Target: DUF3253 domain-containing protein from Botryosphaeriales

Target sequence: MASVDPLRRRLDALLSARTYPKSICPSEVARALTAQDLAFHGAAHWRDLMPDIRARLWQMRVRGEVDILQRGEPIARHVALEDIKGPIRARRVKVAEGS

Starting minibinder: NEEELFELLEREFEDMDEIFDALYWVEKEIEKKKGVSAELIERFQRLLNDREKKIKDPEDKEFYKKEVKEFLEFLRKNQ

Modelled complex:
Amino acid sequence: MASVDPLRRRLDALLSARTYPKSICPSEVARALTAQDLAFHGAAHWRDLMPDIRARLWQMRVRGEVDILQRGEPIARHVALEDIKGPIRARRVKVAEGS
Amino acid sequence: NEEELFELLEREFEDMDEIFDALYWVEKEIEKKKGVSAELIERFQRLLNDREKKIKDPEDKEFYKKEVKEFLEFLRKNQ
């Protein structure tokens, strides 16, 4: 059973609570962390975790779990994380609706 | 350049947290450029103060003011 760290837990919780097509942004995740969560990740301030959150969202996108958006539009397929300029948002990929 | 940085913050944001994400991005770019003009700092201050007026929730407004103050202090240290 894979262990889920506090950052992953908060990221998953926010993504799941946000009703499609609404999205979240990395700062929203970072600000949701408690002081205990920050200490677990060795961070002094919520800003310290922004690169980690962006990287985790990128990996989820590679796995097909989320869409990453800028200015309301999905980013181009060939754009690498280090080449993304400016703020991003993320949302879970739309789940097939029931029968 | 400094006009590109200003444009990152001049746009419409969906919510307050997206603004904070943009502030973070600007901070990192200024660290890479190793400086920011007093003129740009003044432009940022005016822009961000105007956006403060759109925030209705008192707790959100106070948090926003604190984050903007820290952002401006960061910029002044990087002049």
């Amino acid at each position: 059973m894979a262990s889920v760290d506090p950052l992953r837990r908060r990221l998953d919780a926010l993504l799941s609570a946000r009703t499609y097509p609404k999205s979240i942004c990395p700062s929203e995740v970072a600000r949701a962390l408690t002081a205990q969560d920050l200490a677990f990740h060795g961070a002094a301030h919520w800003r310290d975790l922004m690169p980690d959150i962006r990287a985790r969202l990128w990996q989820m996108r590679v796995r097909g779990e989320v869409d990453i958006l800028q200015r309301g539009e999905p980013i181009a397929r060939h754009v690498a994380l280090e080449d993304i300029k400016g703020p991003i948002r993320a949302r879970r990929v739309k789940v097939a609706e029931g029968s | 350049n400094e006009e590109e940085l200003f444009e990152l913050l001049e746009r419409e944001f969906e919510d307050m947290d997206e603004i904070f994400d943009a502030l973070y991005w600007v901070e990192k770019e200024i660290e890479k450029k190793k400086g920011v003009s007093a003129e740009l700092i003044e432009r940022f201050q005016r822009l961000l103060n105007d956006r403060e007026k759109k925030i209705k929730d008192p707790e959100d407004k106070e948090f926003y003011k604190k984050e903007v103050k820290e952002f401006l202090e960061f910029l002044r240290k990087n002049q």

All structures here were predicted, and every binding outcome was computed from those models rather than measured.

## Mutant 1: D15Y, D17Y, W25Q

My guess from the prediction was that D15Y, D17Y and W25Q together weakened binding. In the starting binder, loop residue D15 formed a salt bridge with target R89, while on helix 2, D17 paired with target R31 and W25 lay against target I84, K85 and G86. The mutant could not be placed reliably on the target, and no single replacement could be blamed. The starting sequence remained the working design.

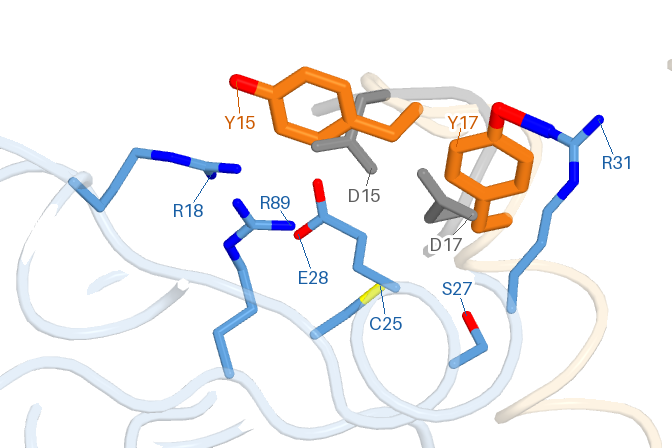
D17Y and D15Y near target S27, E28, R31 and R89, with old side chains gray, new ones orange and target residues blue. Dashes in these pictures mark polar contacts in a single prediction; the description keeps to bonds found in a majority of the models.

## Mutant 2: D15G

With D15G, predicted binding stayed about where it was. Glycine gave up the loop aspartate's salt bridge to target R89, and binder E14 lost its own bridge there too. It also removed a negative charge close to target E28, which may have offset those losses. The replacement was not kept.

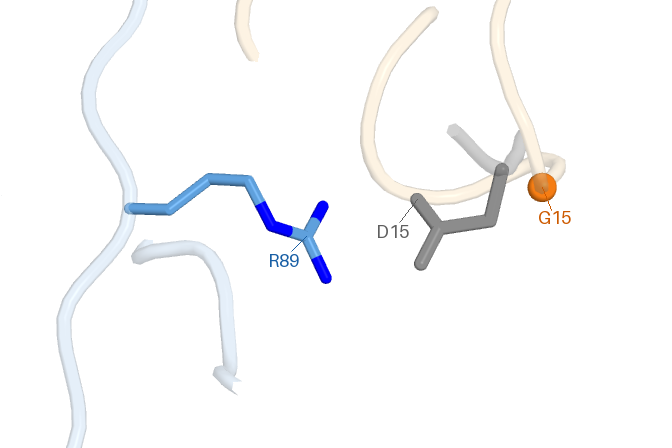
D15G beside target R89.

## Mutant 3: D21Y

D21Y, in the binder's helix 2, greatly strengthened predicted binding. Aspartate had touched target P26, M50 and P87 and hydrogen-bonded to the I88 backbone. Tyrosine kept that packing, extended it to target C25, R54 and I88, and hydrogen-bonded to R54 instead. An aromatic ring probably suited this largely nonpolar pocket much better than a short carboxylate, which is costly to take out of water. This became the working design.

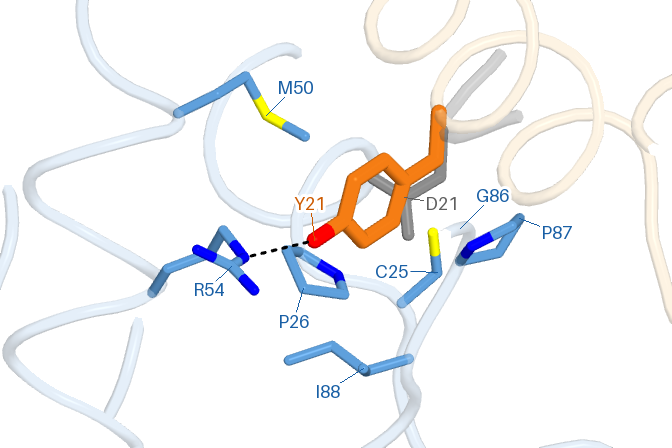
D21Y among target C25, P26, M50, R54, P87 and I88.

## Mutant 4: R11N

Checked in silico, R11N looked like a downgrade. The binder's loop arginine had sat close to target R71, and asparagine only grazed that residue. Separating two positive charges might have been expected to help, so the local contacts did not explain the result, although binder Y24 also lost its packing against target R47. R11 stayed.

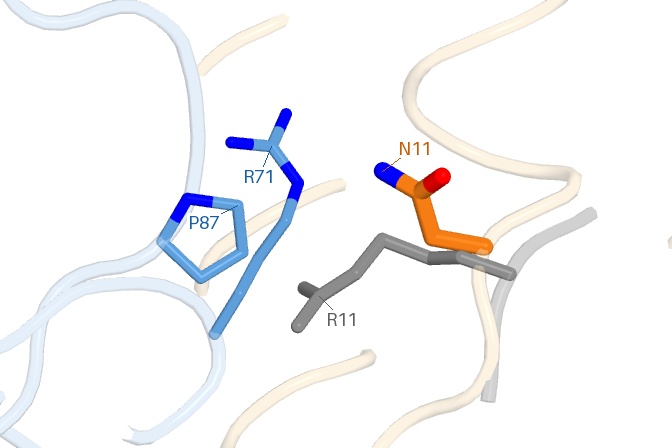
R11N near target R71 and P87.

## Mutant 5: Y21I

The Y21I mutant was built from the working design and was predicted to be the far weaker binder. No dependable bound arrangement emerged. Isoleucine is nonpolar but short and branched, and probably could not span the target pocket from P26 to R54 and I88 as tyrosine had. Y21 was retained.

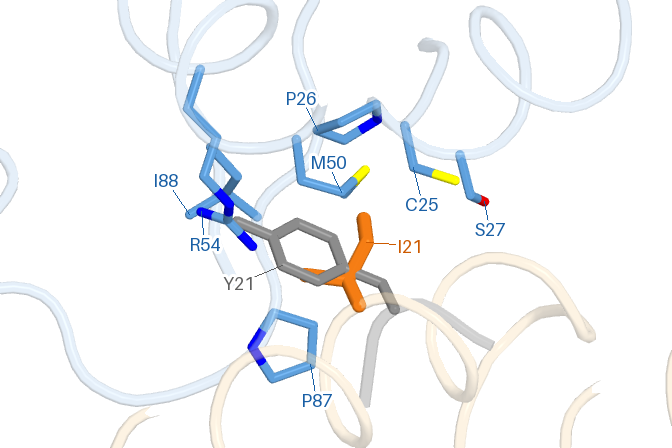
Y21I among target P26, M50, R54, P87 and I88.

## Mutant 6: D17G

My reading of the model was that D17G weakened binding. The backbone hydrogen bond from this position to target S27 survived, but the salt bridge to target R31 and the packing against C25 and E28 disappeared. Those losses apparently outweighed any relief of repulsion from E28, and glycine may also have loosened the binder's helix 2. The working design was unchanged.

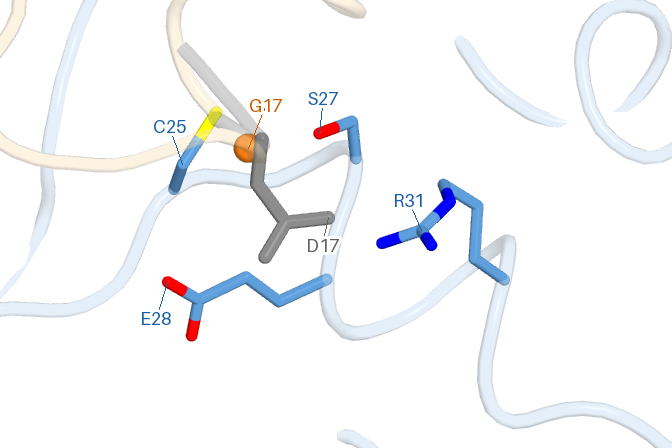
D17G beside target C25, S27, E28 and R31.

## Mutant 7: Y21L

With Y21L, predicted binding went down sharply. The binder's position on the target became uncertain, leaving no new contacts to read. Leucine suits a helix better than isoleucine does, yet it too failed to stand in for tyrosine against target P26, M50 and P87, suggesting that hydrophobicity alone was insufficient. It was discarded.

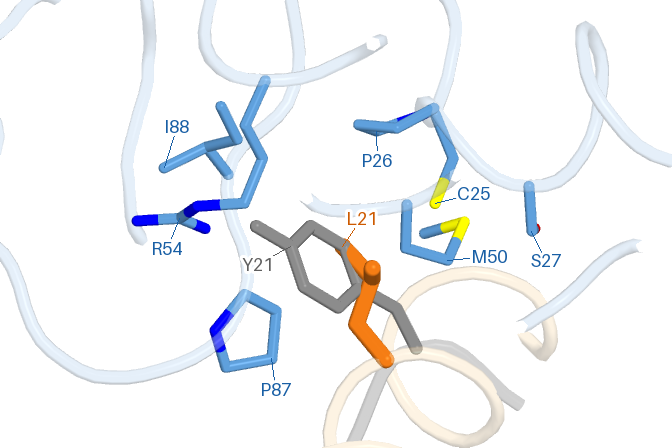
Y21L with target C25, P26, M50, R54 and P87.

## Mutant 8: E18L

E18L, on helix 2 of the binder, weakened modelled binding to the target. Glutamate had rested against target P87 and formed a salt bridge with R89. Leucine touched target C25 and R89 but could not pair with the charge, and binder E14 lost its bridge to R89 as well. New packing elsewhere, on target G86 and P51, seemingly did not compensate. E18 stayed.

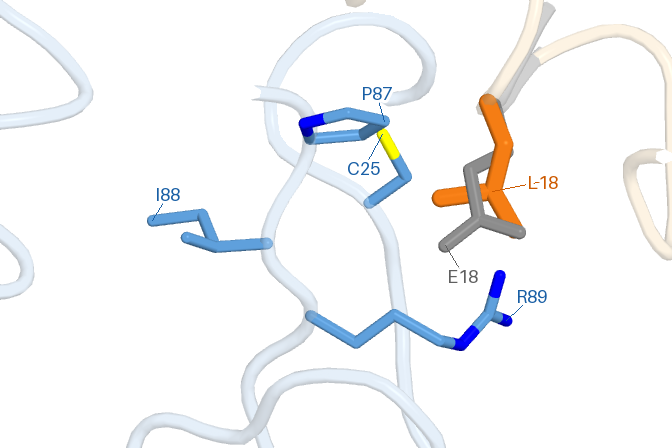
E18L near target C25, P87, I88 and R89.

## Mutant 9: Y21N

Y21N was checked in silico and looked like a major downgrade. The prediction did not settle on a trustworthy complex. Asparagine can form hydrogen bonds, but it was probably too short and polar to replace the ring's broad contact with the pocket around target M50 and P87. The working design kept Y21.

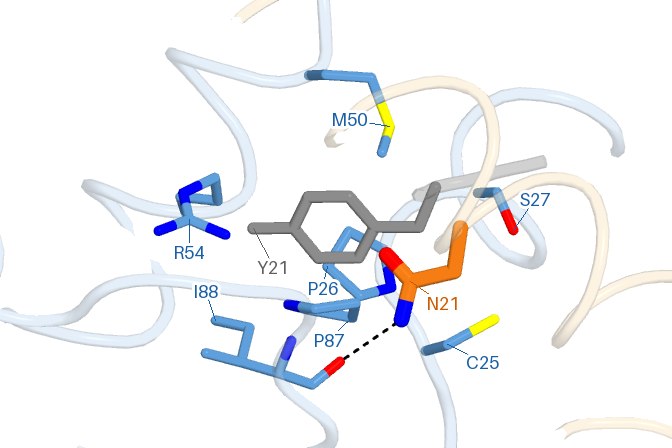
Y21N among target P26, S27, M50, R54 and I88.

## Mutant 10: F20W

Built from the working design, the F20W mutant came out as a much weaker binder in the prediction. Both rings on helix 2 leaned against target R31 and W46, so the contacts did not account for the drop. The larger indole may have fitted poorly there. It was not carried forward.

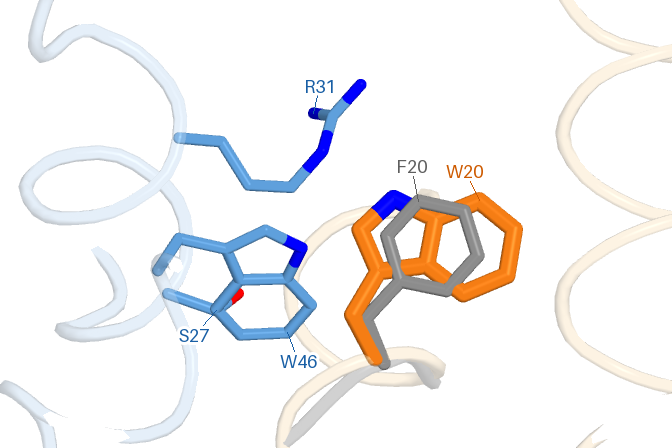
F20W beside target S27, R31 and W46.

## Mutant 11: E18L, W25T, E27G

My guess from the modelling was that E18L, W25T and E27G together greatly weakened binding. These helix 2 replacements removed the acids that paired with target R89 and R47, along with the indole lying on target R54 and I84 to G86. No credible docking remained. E18L had already been unfavorable alone, but the shares of the other two could not be separated. None was kept.

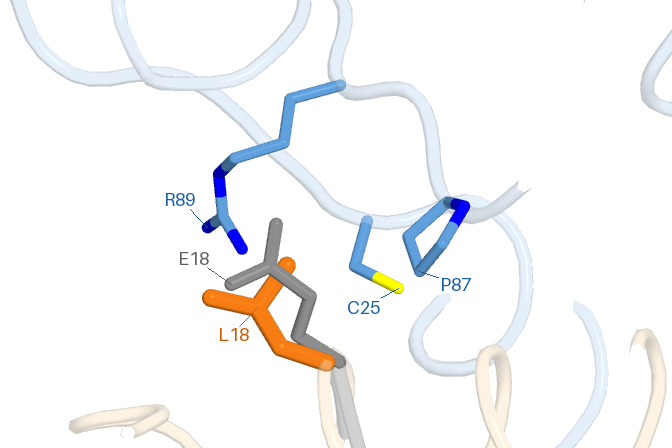
E18L near target C25, P87 and R89, with the mutant laid onto the earlier design's pose.

## Mutant 12: E18Q

With E18Q, computed binding went down. Glutamine touched target C25 and R89 and gained a hydrogen bond to the I88 backbone, but lacked the salt bridge to R89 and the contact with P87. Because glutamine is nearly the same size as glutamate, this result, together with E18L, suggested that the negative charge mattered. E18 was retained.

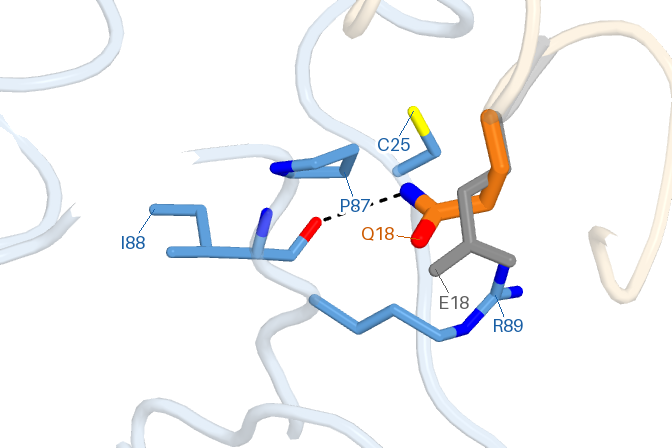
E18Q beside target C25, P87, I88 and R89.

## Mutant 13: E27S

E27S, in the binder's helix 2, left predicted binding essentially as it was. The salt bridge to target R47 vanished, and serine found no lasting partner. Binder E67 and E70 also paired with R47, which may have made this bridge dispensable. The working design did not change.

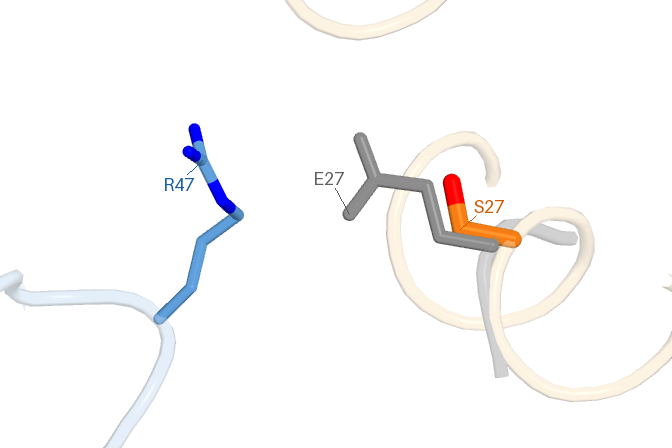
E27S beside target R47.

## Mutant 14: L8I, Y24R, E67R

Checked together in silico, L8I, Y24R and E67R looked like a severe downgrade. Binder L8, on helix 1, had only brushed target G86, whereas Y24 had covered target R47 and M50, and E67, on helix 4, had engaged target W46 and R47. The mutant had no well-defined placement. Repulsion between the new arginines and target R47 was a plausible cause, though neither was tested alone. All three were dropped.

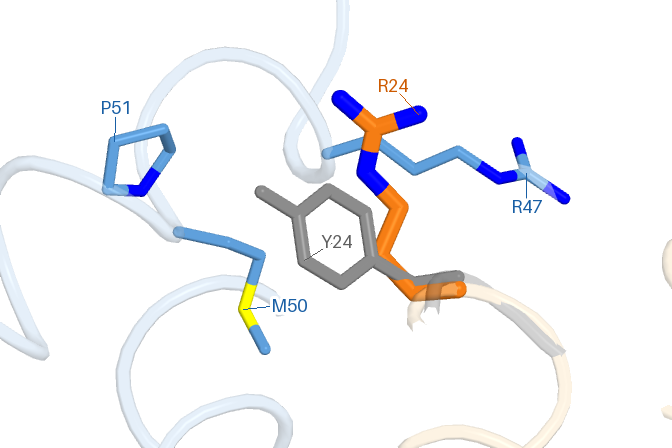
Y24R near target R47, M50 and P51, with the mutant superimposed on the earlier design's pose.

## Mutant 15: Y24W

The Y24W mutant was built from the working design and was predicted to be the stronger binder. Tryptophan kept tyrosine's contacts with target R47 and M50 and also reached P51 and R54. Nearby, binder W25 lost contact with target R54, while binder Y21 gained target G86. The broader ring probably covered more of the surface formed by methionine, proline and the arginines' aliphatic stems. Y24W joined the working design.

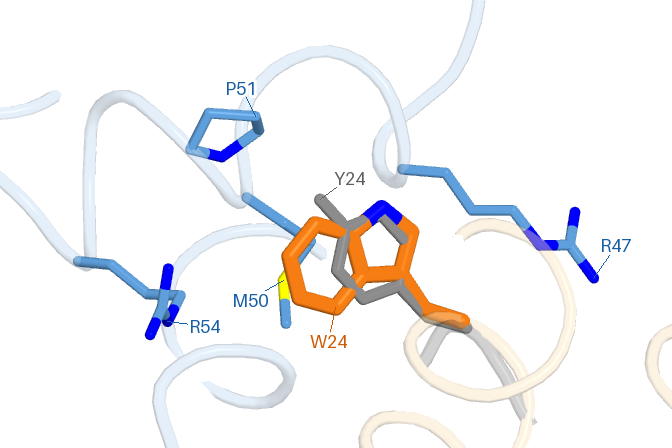
Y24W against target R47, M50, P51 and R54.

## Mutant 16: A22L, E67R, F71Y

I read the prediction for A22L, E67R and F71Y as a large loss of binding. Binder A22 had sat against target P87, E67 had bonded with target W46 and R47, and F71 had scarcely reached R47. The new complex was too uncertain to interpret. Charge reversal beside target R47 was again a suspect, but leucine could also have crowded P87. The set was not adopted.

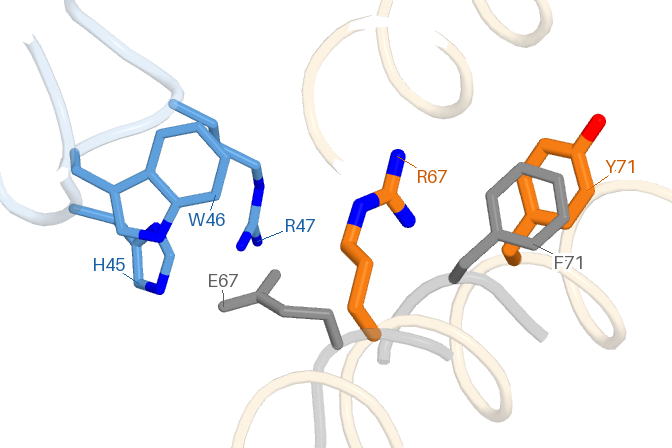
E67R and F71Y near target H45, W46 and R47.

## Mutant 17: D17F, F20Y, E27Q

With D17F, F20Y and E27Q, predicted binding went up. Binder F17 kept the backbone hydrogen bond to target S27 and lay against C25, E28 and R31, losing the R31 salt bridge but also the like-charge pairing with E28. Binder Y20 retained target W46 but not R31, and Q27 made only glancing contact with target R47. The neutral ring at position 17 offered a plausible explanation, but no mutant isolated it. All three entered the working design.

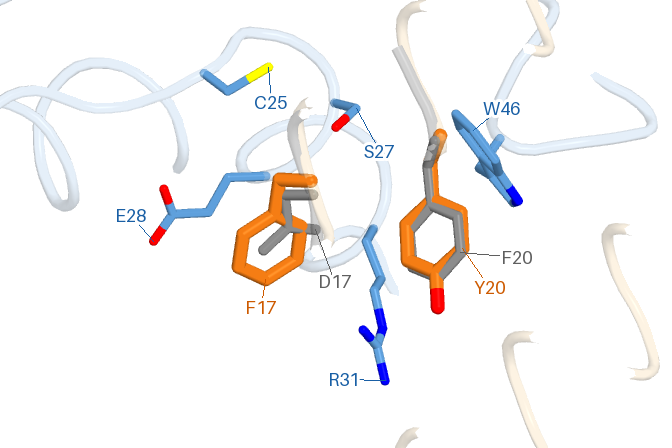
D17F and F20Y with target C25, S27, E28, R31 and W46.

## Mutant 18: L8W

L8W, on the binder's helix 1, weakened predicted binding. Leucine had only skimmed target K85 and G86, whereas tryptophan pressed against both and against P87. Binder F13 and A22 lost their own contacts with target P87, so the bulky ring may have displaced useful packing. L8 stayed.

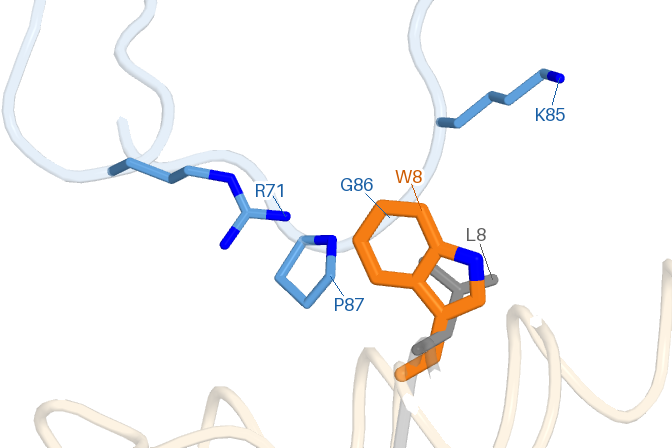
L8W near target R71, K85, G86 and P87.

## Mutant 19: L8V, E18S, Y21F

L8V, E18S and Y21F were checked in silico and together looked like a downgrade. Binder V8 remained at the fringe of the interface. F21 preserved tyrosine's packing but lacked its hydrogen bond to target R54. S18 offered target R89 a hydrogen bond in place of a salt bridge, and binder E14 lost its bridge too. The result agreed with the other replacements of E18, but left the value of the tyrosine hydroxyl unresolved. None was kept.

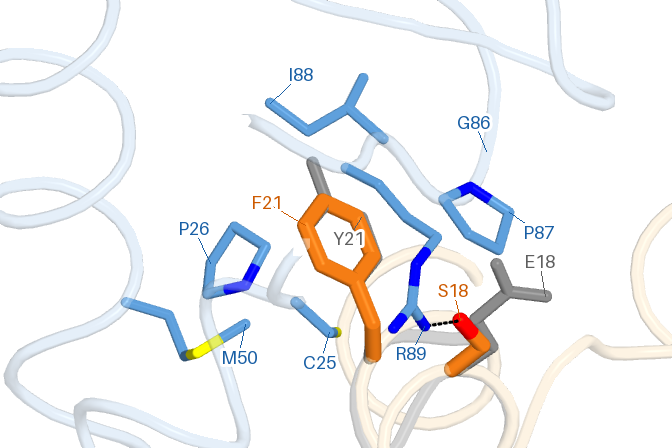
Y21F and E18S among target C25, P26, M50, P87, I88 and R89.

## Final design

The best design overall carried D17F, F20Y, D21Y, Y24W and E27Q. It was predicted to bind far better than the start, with a confidently modelled interface.

Final sequence: NEEELFELLEREFEDMFEIYYALWWVQKEIEKKKGVSAELIERFQRLLNDREKKIKDPEDKEFYKKEVKEFLEFLRKNQ

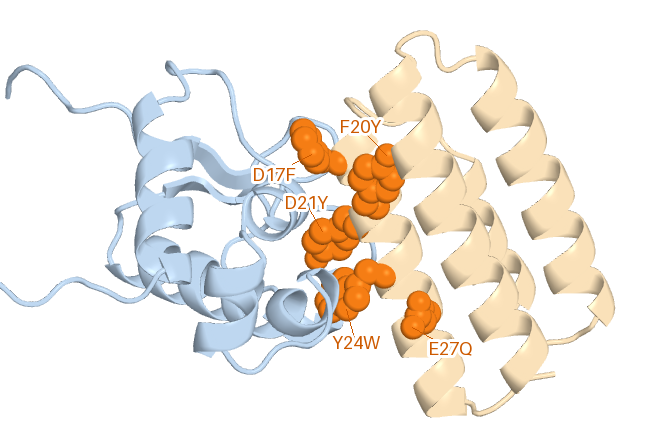
The whole final complex, with the target pale blue, the binder pale orange and side chains that differ from the start as orange spheres.

## What the target wants from a binder

The predictions favored an aromatic face on binder helix 2, centered on Y21 in the pocket lined by target C25, P26, M50, R54, P87 and I88. Aspartate, asparagine, leucine and isoleucine all fared far worse there. Tryptophan was preferred to tyrosine at position 24, over target M50 and P51, while binder W25 covered target I84 to G86. F17 and Y20 were favored as part of a set with Q27.

Around this face, the models favored acids facing the target's arginines. The evidence was clearest for binder E18 with target R89. Binder E67 and E70 paired with target R47, and both combinations containing E67R fared badly. The acids at binder positions 15 and 27 could each be removed with little predicted change.

The predictions argued against glycine at binder position 17, tryptophan at 8 or 20, and asparagine at 11. Added bulk appeared to help where it reached available target surface, as at positions 21 and 24, but new contacts alone did not ensure better predicted binding.